Designing a helical minibinder against a Pilimelia N-acetyltransferase

The target is an N-acetyltransferase from the bacterium Pilimelia; the sequence used may be only one domain of it. Enzymes of this kind move an acetyl group from acetyl-coenzyme A onto an amine.

Target sequence: MDITVTEEPDRQRFVAHDGAERVGVLDYQVRGDVLALTHTGVDPARRGGGIATVLVTRALDAVRDSGRRIVPVCPFVDHVLRLEPRYADLVAGDRAQWSGPAGD

The binder was a 93-residue helical minibinder, and the starting design was the first reference.

Starting binder sequence: SIRRKGELAIAGMEKIKRELEKKEELREYAESFAEFIRRARNKLKRVKEKNLRAAVLYIISYAIQFAESLRNEISGPEKPLSELIELLRKLKQ

This is the structural model for those sequences.
């Protein structure tokens, strides 16, 4: 399985492909230099393949490479951040209140 | 009552956490539920009454979205995740 991840800025999303087949999407909303990562979806036929993890980690790499930051609104992104501390510096501090009830 | 709905949502998530803990390959997802449950309990304890409804609805919505994402990401727990989603959607109404 050879997954490629590309960004579609005009549709505000990252997309995962396996060859020509679209297998996943990570939606976002732009707020200046911050991307609020709102939804992670993977084709149900590809369940168990780890596609969402690949999609999210490659999207986070692209965010870093472009000097942008994120708010992990999507719970799956929050899950990845908890497991992969190398991305912690991408989280916009003041905007982390999007990340759920822990944001007292 | 809205506080009761929050408590039922947390109980549902605890049930899923225990189901996920049964398999080693799913324990990282169980840990993410455990962390969210801890934060949700703390929020319900500390939130002012005027903000309680919004906090409960946020907890429920977050849990639905996470359960939906997991149902598509991992194999095995589809039925219990679907049951949790159904419970949470009813509580949100």
């Amino acid at each position: 399985m050879d997954i490629t991840v590309t960004e579609e800025p005009d549709r505000q999303r990252f997309v995962a492909h396996d060859g020509a087949e679209r297998v996943g999407v990570l939606d976002y909303q732009v707020r200046g230099d911050v991307l609020a990562l709102t939804h992670t979806g993977v084709d149900p036929a590809r369940r168990g393949g780890g596609i969402a993890t690949v999609l999210v980690t490659r999207a986070l790499d692209a965010v870093r490479d472009s000097g942008r930051r994120i708010v992990p609104v999507c719970p799956f992104v929050d899950h990845v951040l908890r497991l992969e501390p190398r991305y912690a510096d991408l989280v916009a501090g003041d905007r982390a209140q999007w990340s759920g009830p822990a944001g007292d | 009552s809205i506080r009761r709905k929050g408590e039922l949502a947390i109980a549902g998530m605890e049930k899923i956490k225990r189901e996920l803990e049964k398999k080693e390959e799913l324990r990282e997802y169980a840990e993410s539920f455990a962390e969210f449950i801890r934060r949700a309990r703390n929020k319900l304890k500390r939130v002012k009454e005027k903000n309680l409804r919004a906090a409960v609805l946020y907890i429920i919505s977050y849990a639905i979205q996470f359960a939906e994402s997991l149902r598509n990401e991992i194999s095995g727990p589809e039925k219990p995740l679907s049951e949790l989603i159904e419970l949470l959607r009813k509580l949100k109404q």

The site on the target combined greasy and charged surface. Phe76, Pro75, Leu83 and Trp98 offered nonpolar and aromatic area, with His79 among them. Arg82 and Arg47 carried positive charge, and Asp78 and Asp104 negative charge. The strand residues Thr38 to Val42 and the glycine-rich loop at Gly48 to Gly50 exposed backbone that could hydrogen-bond. The starting binder covered this site mainly with helices 2 and 3, while Glu78 on helix 4 reached target Arg47. Everything here, structures and outcomes alike, was computed; no experiment has tested any of it.

Against the reference, the mutant with alanine 40 to asparagine and glutamate 78 to tyrosine likely lost on binding. Position 40, on helix 2, had no lasting contact with the target before or after. Glu78 had formed a salt bridge with target Arg47, and Tyr78 made no lasting contact in its place. Binder Arg71 also ended up near Arg47, like charge facing like. Losing the negative charge beside that arginine may explain the result, though the two replacements were not separated. The reference stayed as it was.

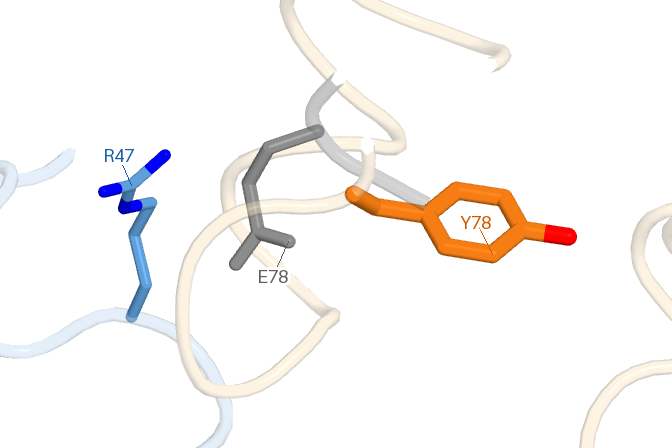
Close-up of glutamate 78 to tyrosine, with target Arg47; the old side chain is gray, the new one orange and the target blue. Here and below, any dashes link polar atoms that lie close in one sampled model; a bond that most other predictions lack is treated as absent in the text.

Next came glutamate 28 to aspartate and arginine 39 to lysine, both on helix 2, and binding was predicted to improve. Asp28 kept its backbone hydrogen bond to target Arg82 and its contact with Leu83, but the shorter side chain gave up His79. Arg39 had only grazed target Asp78, whereas Lys39 lay against Trp98. Elsewhere, binder Asn72 gained hydrogen bonds to Arg47 and Gly48. The new contact with Trp98 may have helped, but the pair was tried together. Both replacements were carried into the new reference.

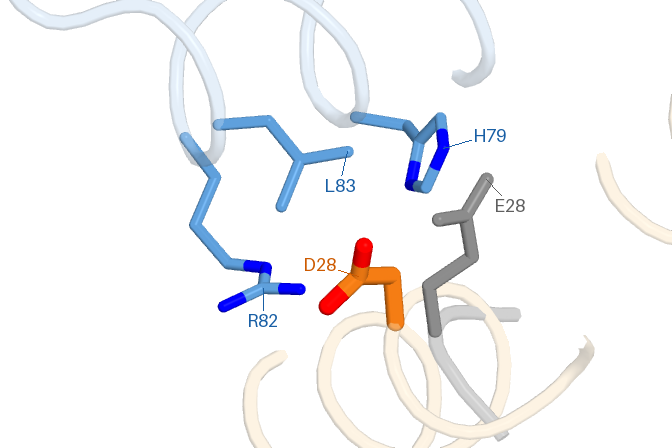
Close-up of glutamate 28 to aspartate, with target His79, Arg82 and Leu83.

The mutant with serine 32 to threonine, tyrosine 58 to phenylalanine and serine 69 to threonine was predicted to engage the target far more strongly than the reference did. Thr32, on helix 2, kept its hydrogen bond to target His79 but not the one to Arg82. On helix 3, Phe58 stayed against Trp98 and exchanged Gly100 and Pro101 for Gln97. Thr69 still covered Phe76, and added contact with Thr40 and a hydrogen bond to that residue's backbone. Threonine's extra methyl group probably suited this partly greasy surface, though no single replacement can claim the gain. All three were kept in the new reference.

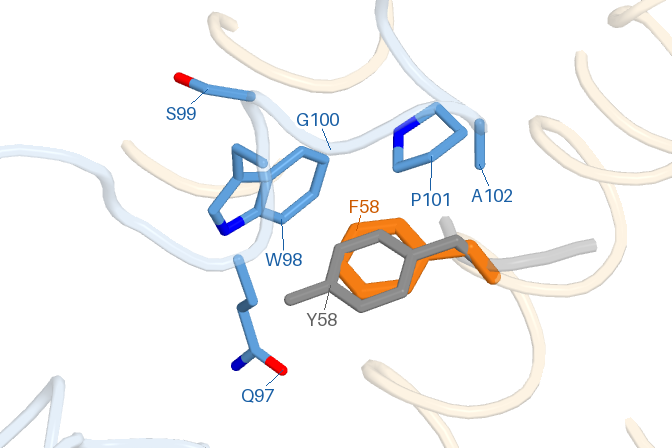
Close-up of tyrosine 58 to phenylalanine, with target Gln97, Trp98, Ser99, Gly100, Pro101 and Ala102.

Tested next: aspartate 28 to glutamate with phenylalanine 36 to proline, both on helix 2. Affinity for the target was predicted to be much worse. Before the change, Asp28 touched target Leu83 and Phe36 lightly met Pro75 and Trp98. The model gave no trustworthy placement for the mutant, so its contacts cannot be compared. Proline fits poorly inside a helix, which is a plausible cause, especially as the starting design had carried Glu28 without such a collapse. The reference was unchanged.

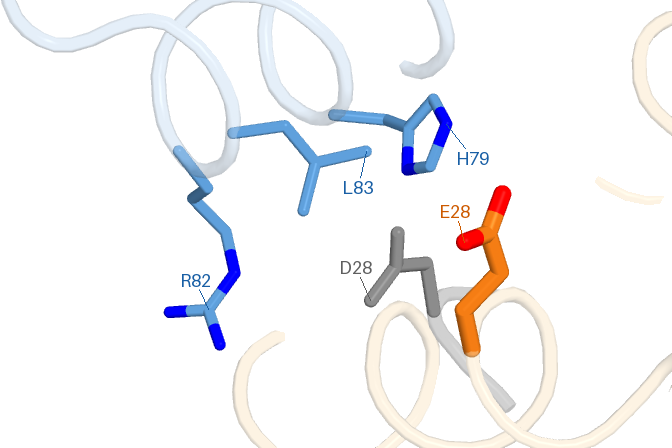
Close-up of aspartate 28 to glutamate, with target His79, Arg82 and Leu83.

Against the reference, glutamate 35 to threonine and glutamate 73 to leucine likely lost on binding, and by a wide margin. Position 35, on helix 2, went from a light touch on target Arg82 to a fuller one. Glu73, on helix 3, had used its side chain to hydrogen-bond with Thr53 and with the backbone of Ile51, Ala52 and Thr53. Leu73 kept the backbone bond to Gly48 and spread over Thr40, Gly41, Val42, Ala52 and Phe76, but a nonpolar side chain cannot replace those hydrogen bonds. That loss is the likelier reason, though Thr35 was present too. The reference was retained.

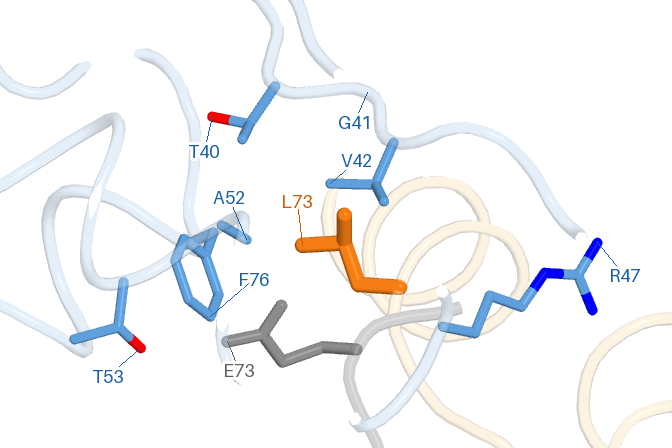
Close-up of glutamate 73 to leucine, with target Thr40, Gly41, Val42, Arg47, Ala52, Thr53 and Phe76.

Three leucines followed, at aspartate 28, alanine 40 and alanine 55, and binding was predicted to worsen greatly. The binder shifted on the target, and none of the three leucines held a lasting contact. Before, Asp28 had met target Leu83, while Ala40 and Ala55 had lightly touched Trp98 and Ala102. Thr32 lost its hydrogen bond to His79, and Lys39 and Lys43 left Trp98. Leucine is much bulkier than alanine, so crowding at positions 40 and 55 may have pushed the helices away. The reference did not change.

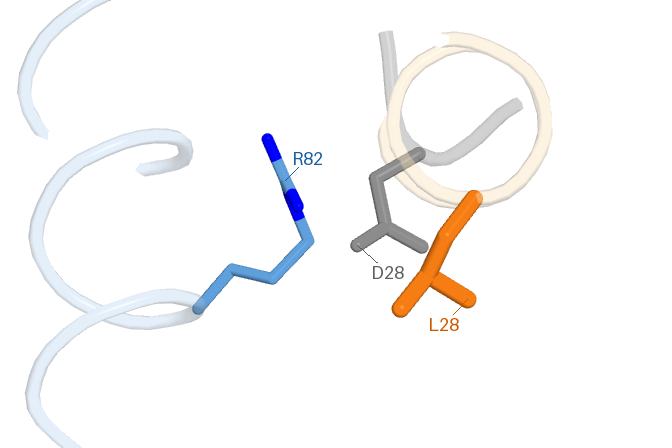
Close-up of aspartate 28 to leucine, with target Arg82 and the old binder laid onto the new pose.

The mutant with tyrosine 29 to histidine and isoleucine 74 to asparagine was predicted to engage the target far less strongly than the reference did. His29, on helix 2, still lay against target His79, as Tyr29 had. In the loop after helix 3, Ile74 had brushed Arg47 and Gly48, and Asn74 settled on Gly48. The listed contacts do not account for so large a loss. Histidine's smaller aromatic ring may have filled the space less well, but that is a guess. The reference stood.

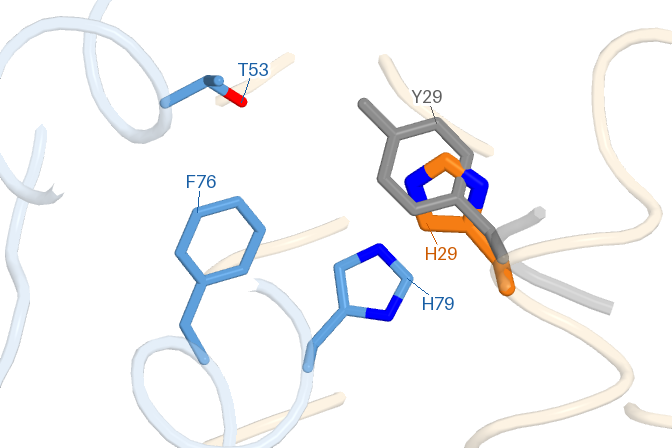
Close-up of tyrosine 29 to histidine, with target Thr53, Phe76 and His79.

Then phenylalanine 36 to methionine was paired with asparagine 72 to aspartate. Affinity for the target was predicted to improve. Met36, on helix 2, only skimmed Trp98, much as Phe36 had skimmed Trp98 and Pro75. On helix 3, Asn72 had hydrogen-bonded to Arg47 and to the backbone of Val42; Asp72 gave up those bonds for a salt bridge with Arg47 and stayed against Val42 and Pro44. A negative charge facing an arginine is a reasonable explanation, but Met36 may have contributed. Both replacements joined the reference.

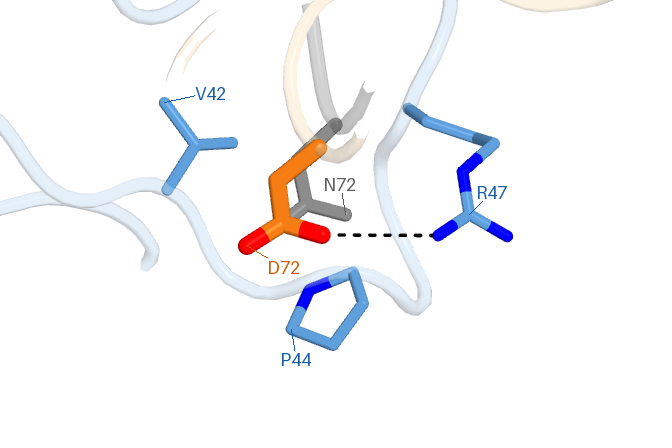
Close-up of asparagine 72 to aspartate, with target Val42, Pro44 and Arg47.

Against the reference, glutamate 31 to tryptophan, tyrosine 62 to threonine and aspartate 72 to tryptophan likely lost on binding. Trp31 lay over target Arg82 and Leu83 but ended the salt bridge that Glu31 had made with Arg82. Thr62 kept Pro75 while losing Trp98 and the hydrogen bond to Asp78. Trp72 covered Val42, Pro44 and Arg47 without a charge to pair with the arginine. The added aromatic surface apparently did not repay the lost polar and charged contacts. The reference remained.

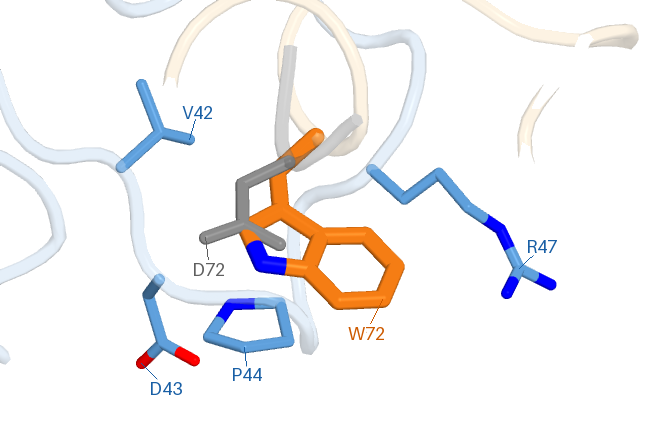
Close-up of aspartate 72 to tryptophan, with target Val42, Asp43, Pro44 and Arg47.

With threonine 32 to arginine, lysine 48 to arginine and glutamate 78 to leucine, binding was predicted to worsen. Arg32 found a salt bridge with target Asp78, but it also sat close to Arg82, positive against positive. Position 48, in a loop, touched nothing lasting in either form. Leu78 still rested on Arg47 but could not form Glu78's salt bridge. Unfavorable charge at positions 32 and 78 is a likely cause, with the shares unknown. The reference was kept.

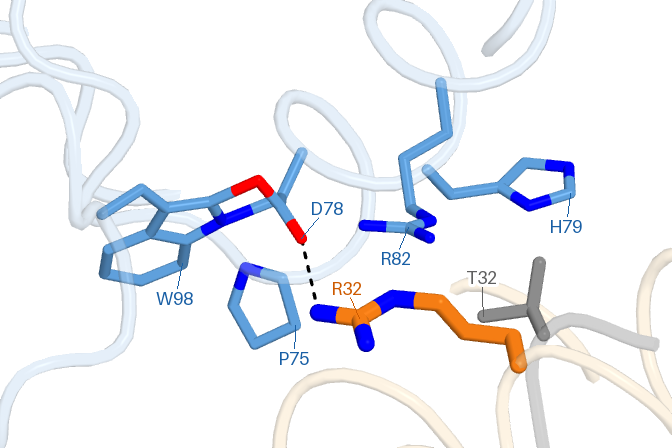
Close-up of threonine 32 to arginine, with target Pro75, Asp78, His79, Arg82 and Trp98.

The mutant with aspartate 28 to valine and lysine 43 to alanine was predicted to engage the target about as strongly as the reference did. Val28 held on to target Leu83 but lost the backbone hydrogen bond to Arg82. Ala43 only skimmed Ala102, where Lys43 had also hydrogen-bonded to the backbone of Trp98. Even Glu31's salt bridge with Arg82 disappeared. These contacts thus seemed to matter less than their number suggests, unless one change masked another. The reference was not replaced.

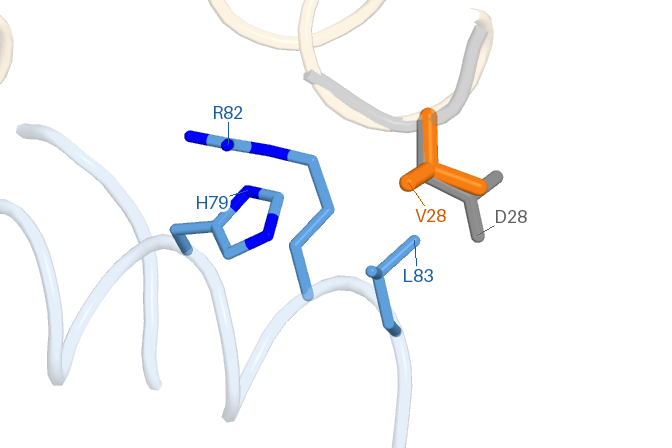
Close-up of aspartate 28 to valine, with target His79, Arg82 and Leu83.

Lysine 50 to glutamate and aspartate 72 to asparagine were then tried together. Affinity for the target was predicted to hold about level. Position 50, on helix 3, made no lasting contact either way. Asn72 lost the salt bridge with target Arg47, regained a hydrogen bond to the backbone of Val42, and stayed on Val42 and Pro44. Both side chains are small and polar, which may be why either was tolerated. The reference kept Asp72.

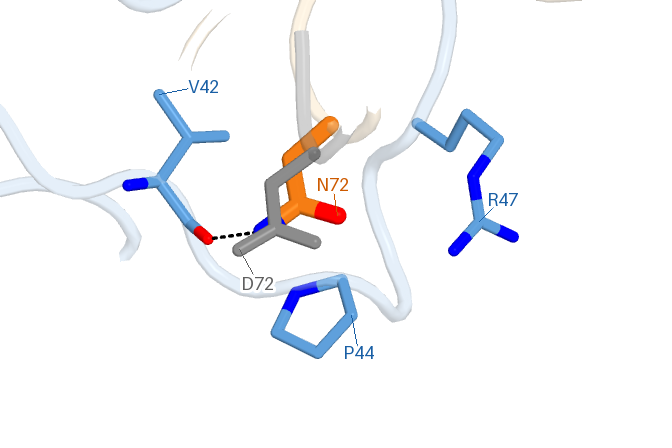
Close-up of aspartate 72 to asparagine, with target Val42, Pro44 and Arg47.

Against the reference, alanine 55 to leucine, phenylalanine 66 to tyrosine and glutamate 73 to isoleucine likely lost on binding, again by a wide margin. All three sit on helix 3. Ala55 had lightly met target Ala102, Phe66 had covered Pro75, Phe76 and His79, and Glu73 had held the backbone from Ile51 to Thr53. No reliable pose emerged for the mutant, so new contacts cannot be described. Isoleucine, like leucine earlier, cannot make Glu73's side-chain hydrogen bonds, which may be part of the reason. The reference was unaffected.

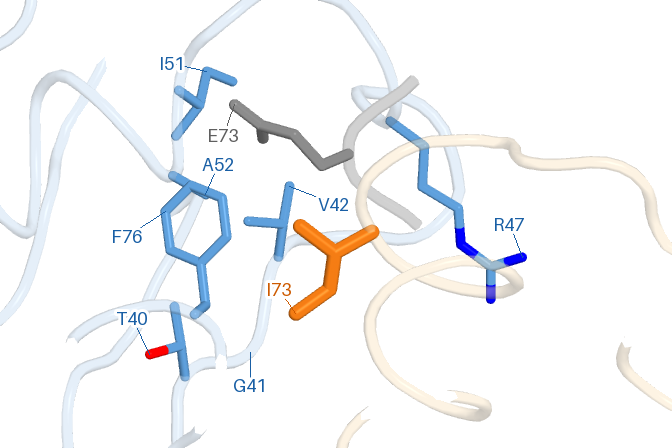
Close-up of glutamate 73 to isoleucine, with target Thr40, Gly41, Val42, Arg47, Ile51, Ala52 and Phe76.

Tyrosine 29 to histidine returned, now with alanine 40 to arginine and glutamate 78 to valine, and binding was predicted to worsen greatly. His29 again stayed on target His79. Arg40 gained a salt bridge with Asp104, yet Lys39, Phe58 and Tyr62 all came away from Trp98. Val78 no longer reached Arg47. The large arginine may have disturbed the packing around Trp98, but the three effects cannot be divided. The reference carried on.

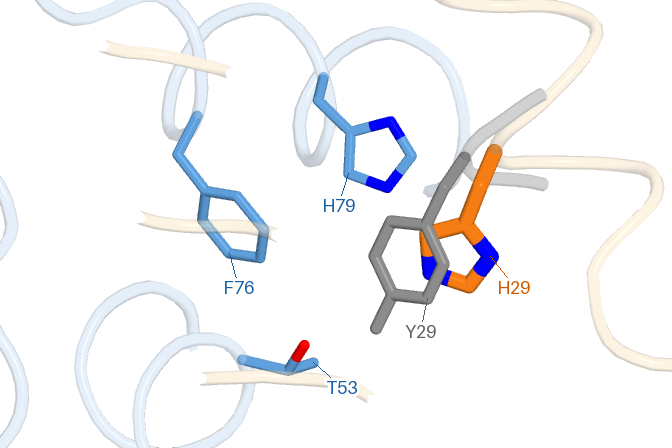
Close-up of tyrosine 29 to histidine, with target Thr53, Phe76 and His79.

The mutant with phenylalanine 66 to tryptophan and isoleucine 74 to alanine was predicted to engage the target far less strongly than the reference did. Trp66 met the same target residues as Phe66: Pro75, Phe76 and His79. Ala74 still brushed Arg47 and Gly48. Asp72, however, lost its salt bridge with Arg47, and Glu73 lost its hydrogen bonds to the backbone of Ile51 and Thr53. Tryptophan's greater bulk may have strained the fit of helix 3. The reference was left alone.

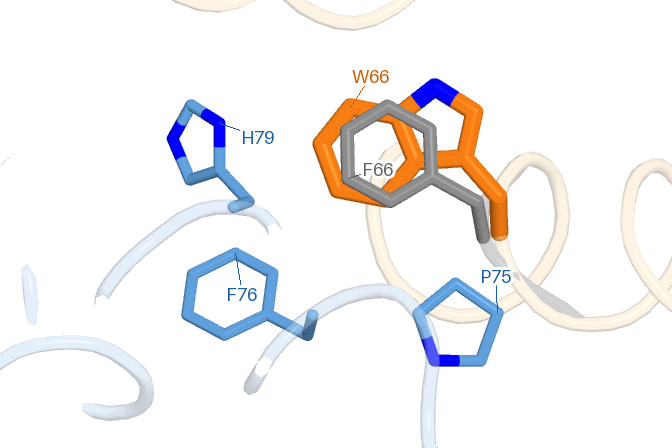
Close-up of phenylalanine 66 to tryptophan, with target Pro75, Phe76 and His79.

Another set joined tyrosine 29 to arginine, valine 47 to alanine and arginine 71 to glycine. Affinity for the target was predicted to be much worse. Arg29 made only slight contact with target Thr53 and His79. Ala47, in a loop, skimmed Ala102 as Val47 had, and Gly71 kept the backbone hydrogen bond to Arg47. Asp72 lost both Pro44 and its salt bridge with Arg47. Swapping an aromatic ring for a charged chain at position 29 probably hurt, though glycine's flexibility within helix 3 could also have done so. The reference was not updated.

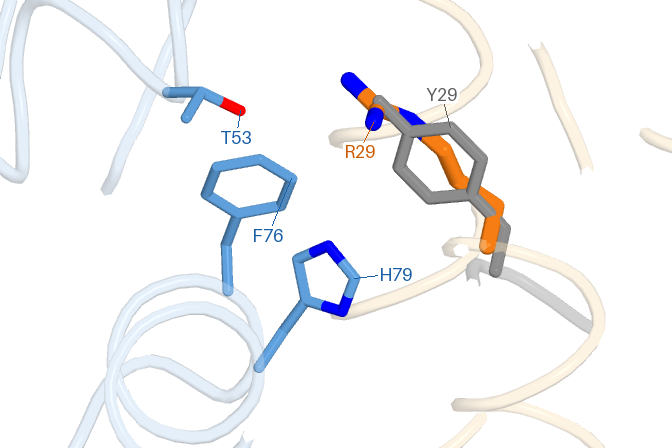
Close-up of tyrosine 29 to arginine, with target Thr53, Phe76 and His79.

Against the reference, glutamate 31 to aspartate, valine 47 to threonine and phenylalanine 66 to tyrosine likely tied on binding. Asp31, one carbon shorter, only grazed target Arg82 and lost the salt bridge. Thr47 rested more fully on Ala102. Tyr66 kept Pro75, Phe76 and His79 and added a hydrogen bond to His79. That gain may have offset the loss at position 31, but the contacts cannot settle it. The reference stayed in place.

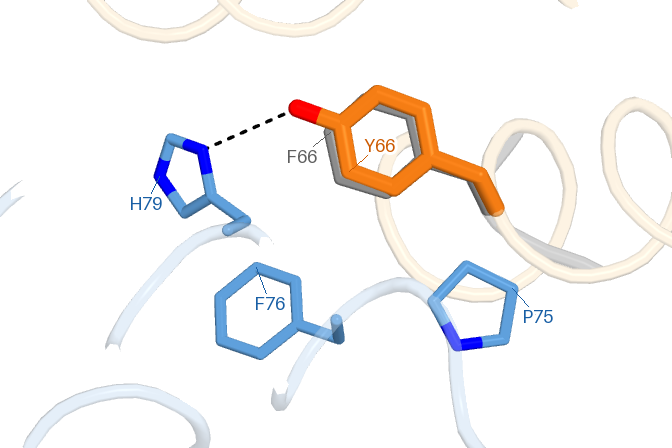
Close-up of phenylalanine 66 to tyrosine, with target Pro75, Phe76 and His79.

The overall best was therefore the reference set by the methionine 36 and aspartate 72 mutant. It differed from the start by Asp28, Thr32, Met36, Lys39, Phe58, Thr69 and Asp72, and was predicted to bind far better than the starting design.

Final binder sequence: SIRRKGELAIAGMEKIKRELEKKEELRDYAETFAEMIRKARNKLKRVKEKNLRAAVLFIISYAIQFAETLRDEISGPEKPLSELIELLRKLKQ

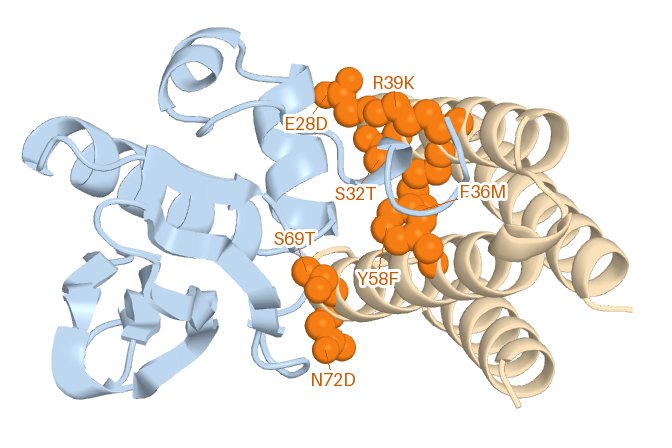
The whole final complex, with the target pale blue, the binder pale orange, and the side chains that differ from the start as orange spheres.

What this target wants, as far as the predictions go, is a binder whose helix 3 carries most of the interface. At position 73 they favor glutamate, which can hydrogen-bond with the target around Ile51 to Thr53; both nonpolar replacements came with large losses, though never alone. At position 66 they favor a phenylalanine-sized ring over Pro75, Phe76 and His79. Tyrosine was tolerated in one combination, while tryptophan appeared in a much weaker one. Phe58 and Tyr62 belong against Trp98, and Thr69 suits the edge formed by Thr40 and Phe76.

Near target Arg47, the predictions favor a small polar residue at position 72, aspartate or asparagine, and a glutamate at position 78. Every replacement of Glu78 accompanied a loss, always with other changes. On helix 2, tyrosine at position 29 looks worth keeping and threonine suits position 32, where arginine would crowd Arg82 with like charge. Positions 28, 31 and 43 seem more forgiving, since losing their polar contacts did not always cost predicted binding.

The predictions advise against proline within helix 2, large side chains at alanines 40 and 55, and trading hydrogen bonds or paired charges for greasy bulk. Because the replacements came in groups, these are leads to test one at a time, not settled rules.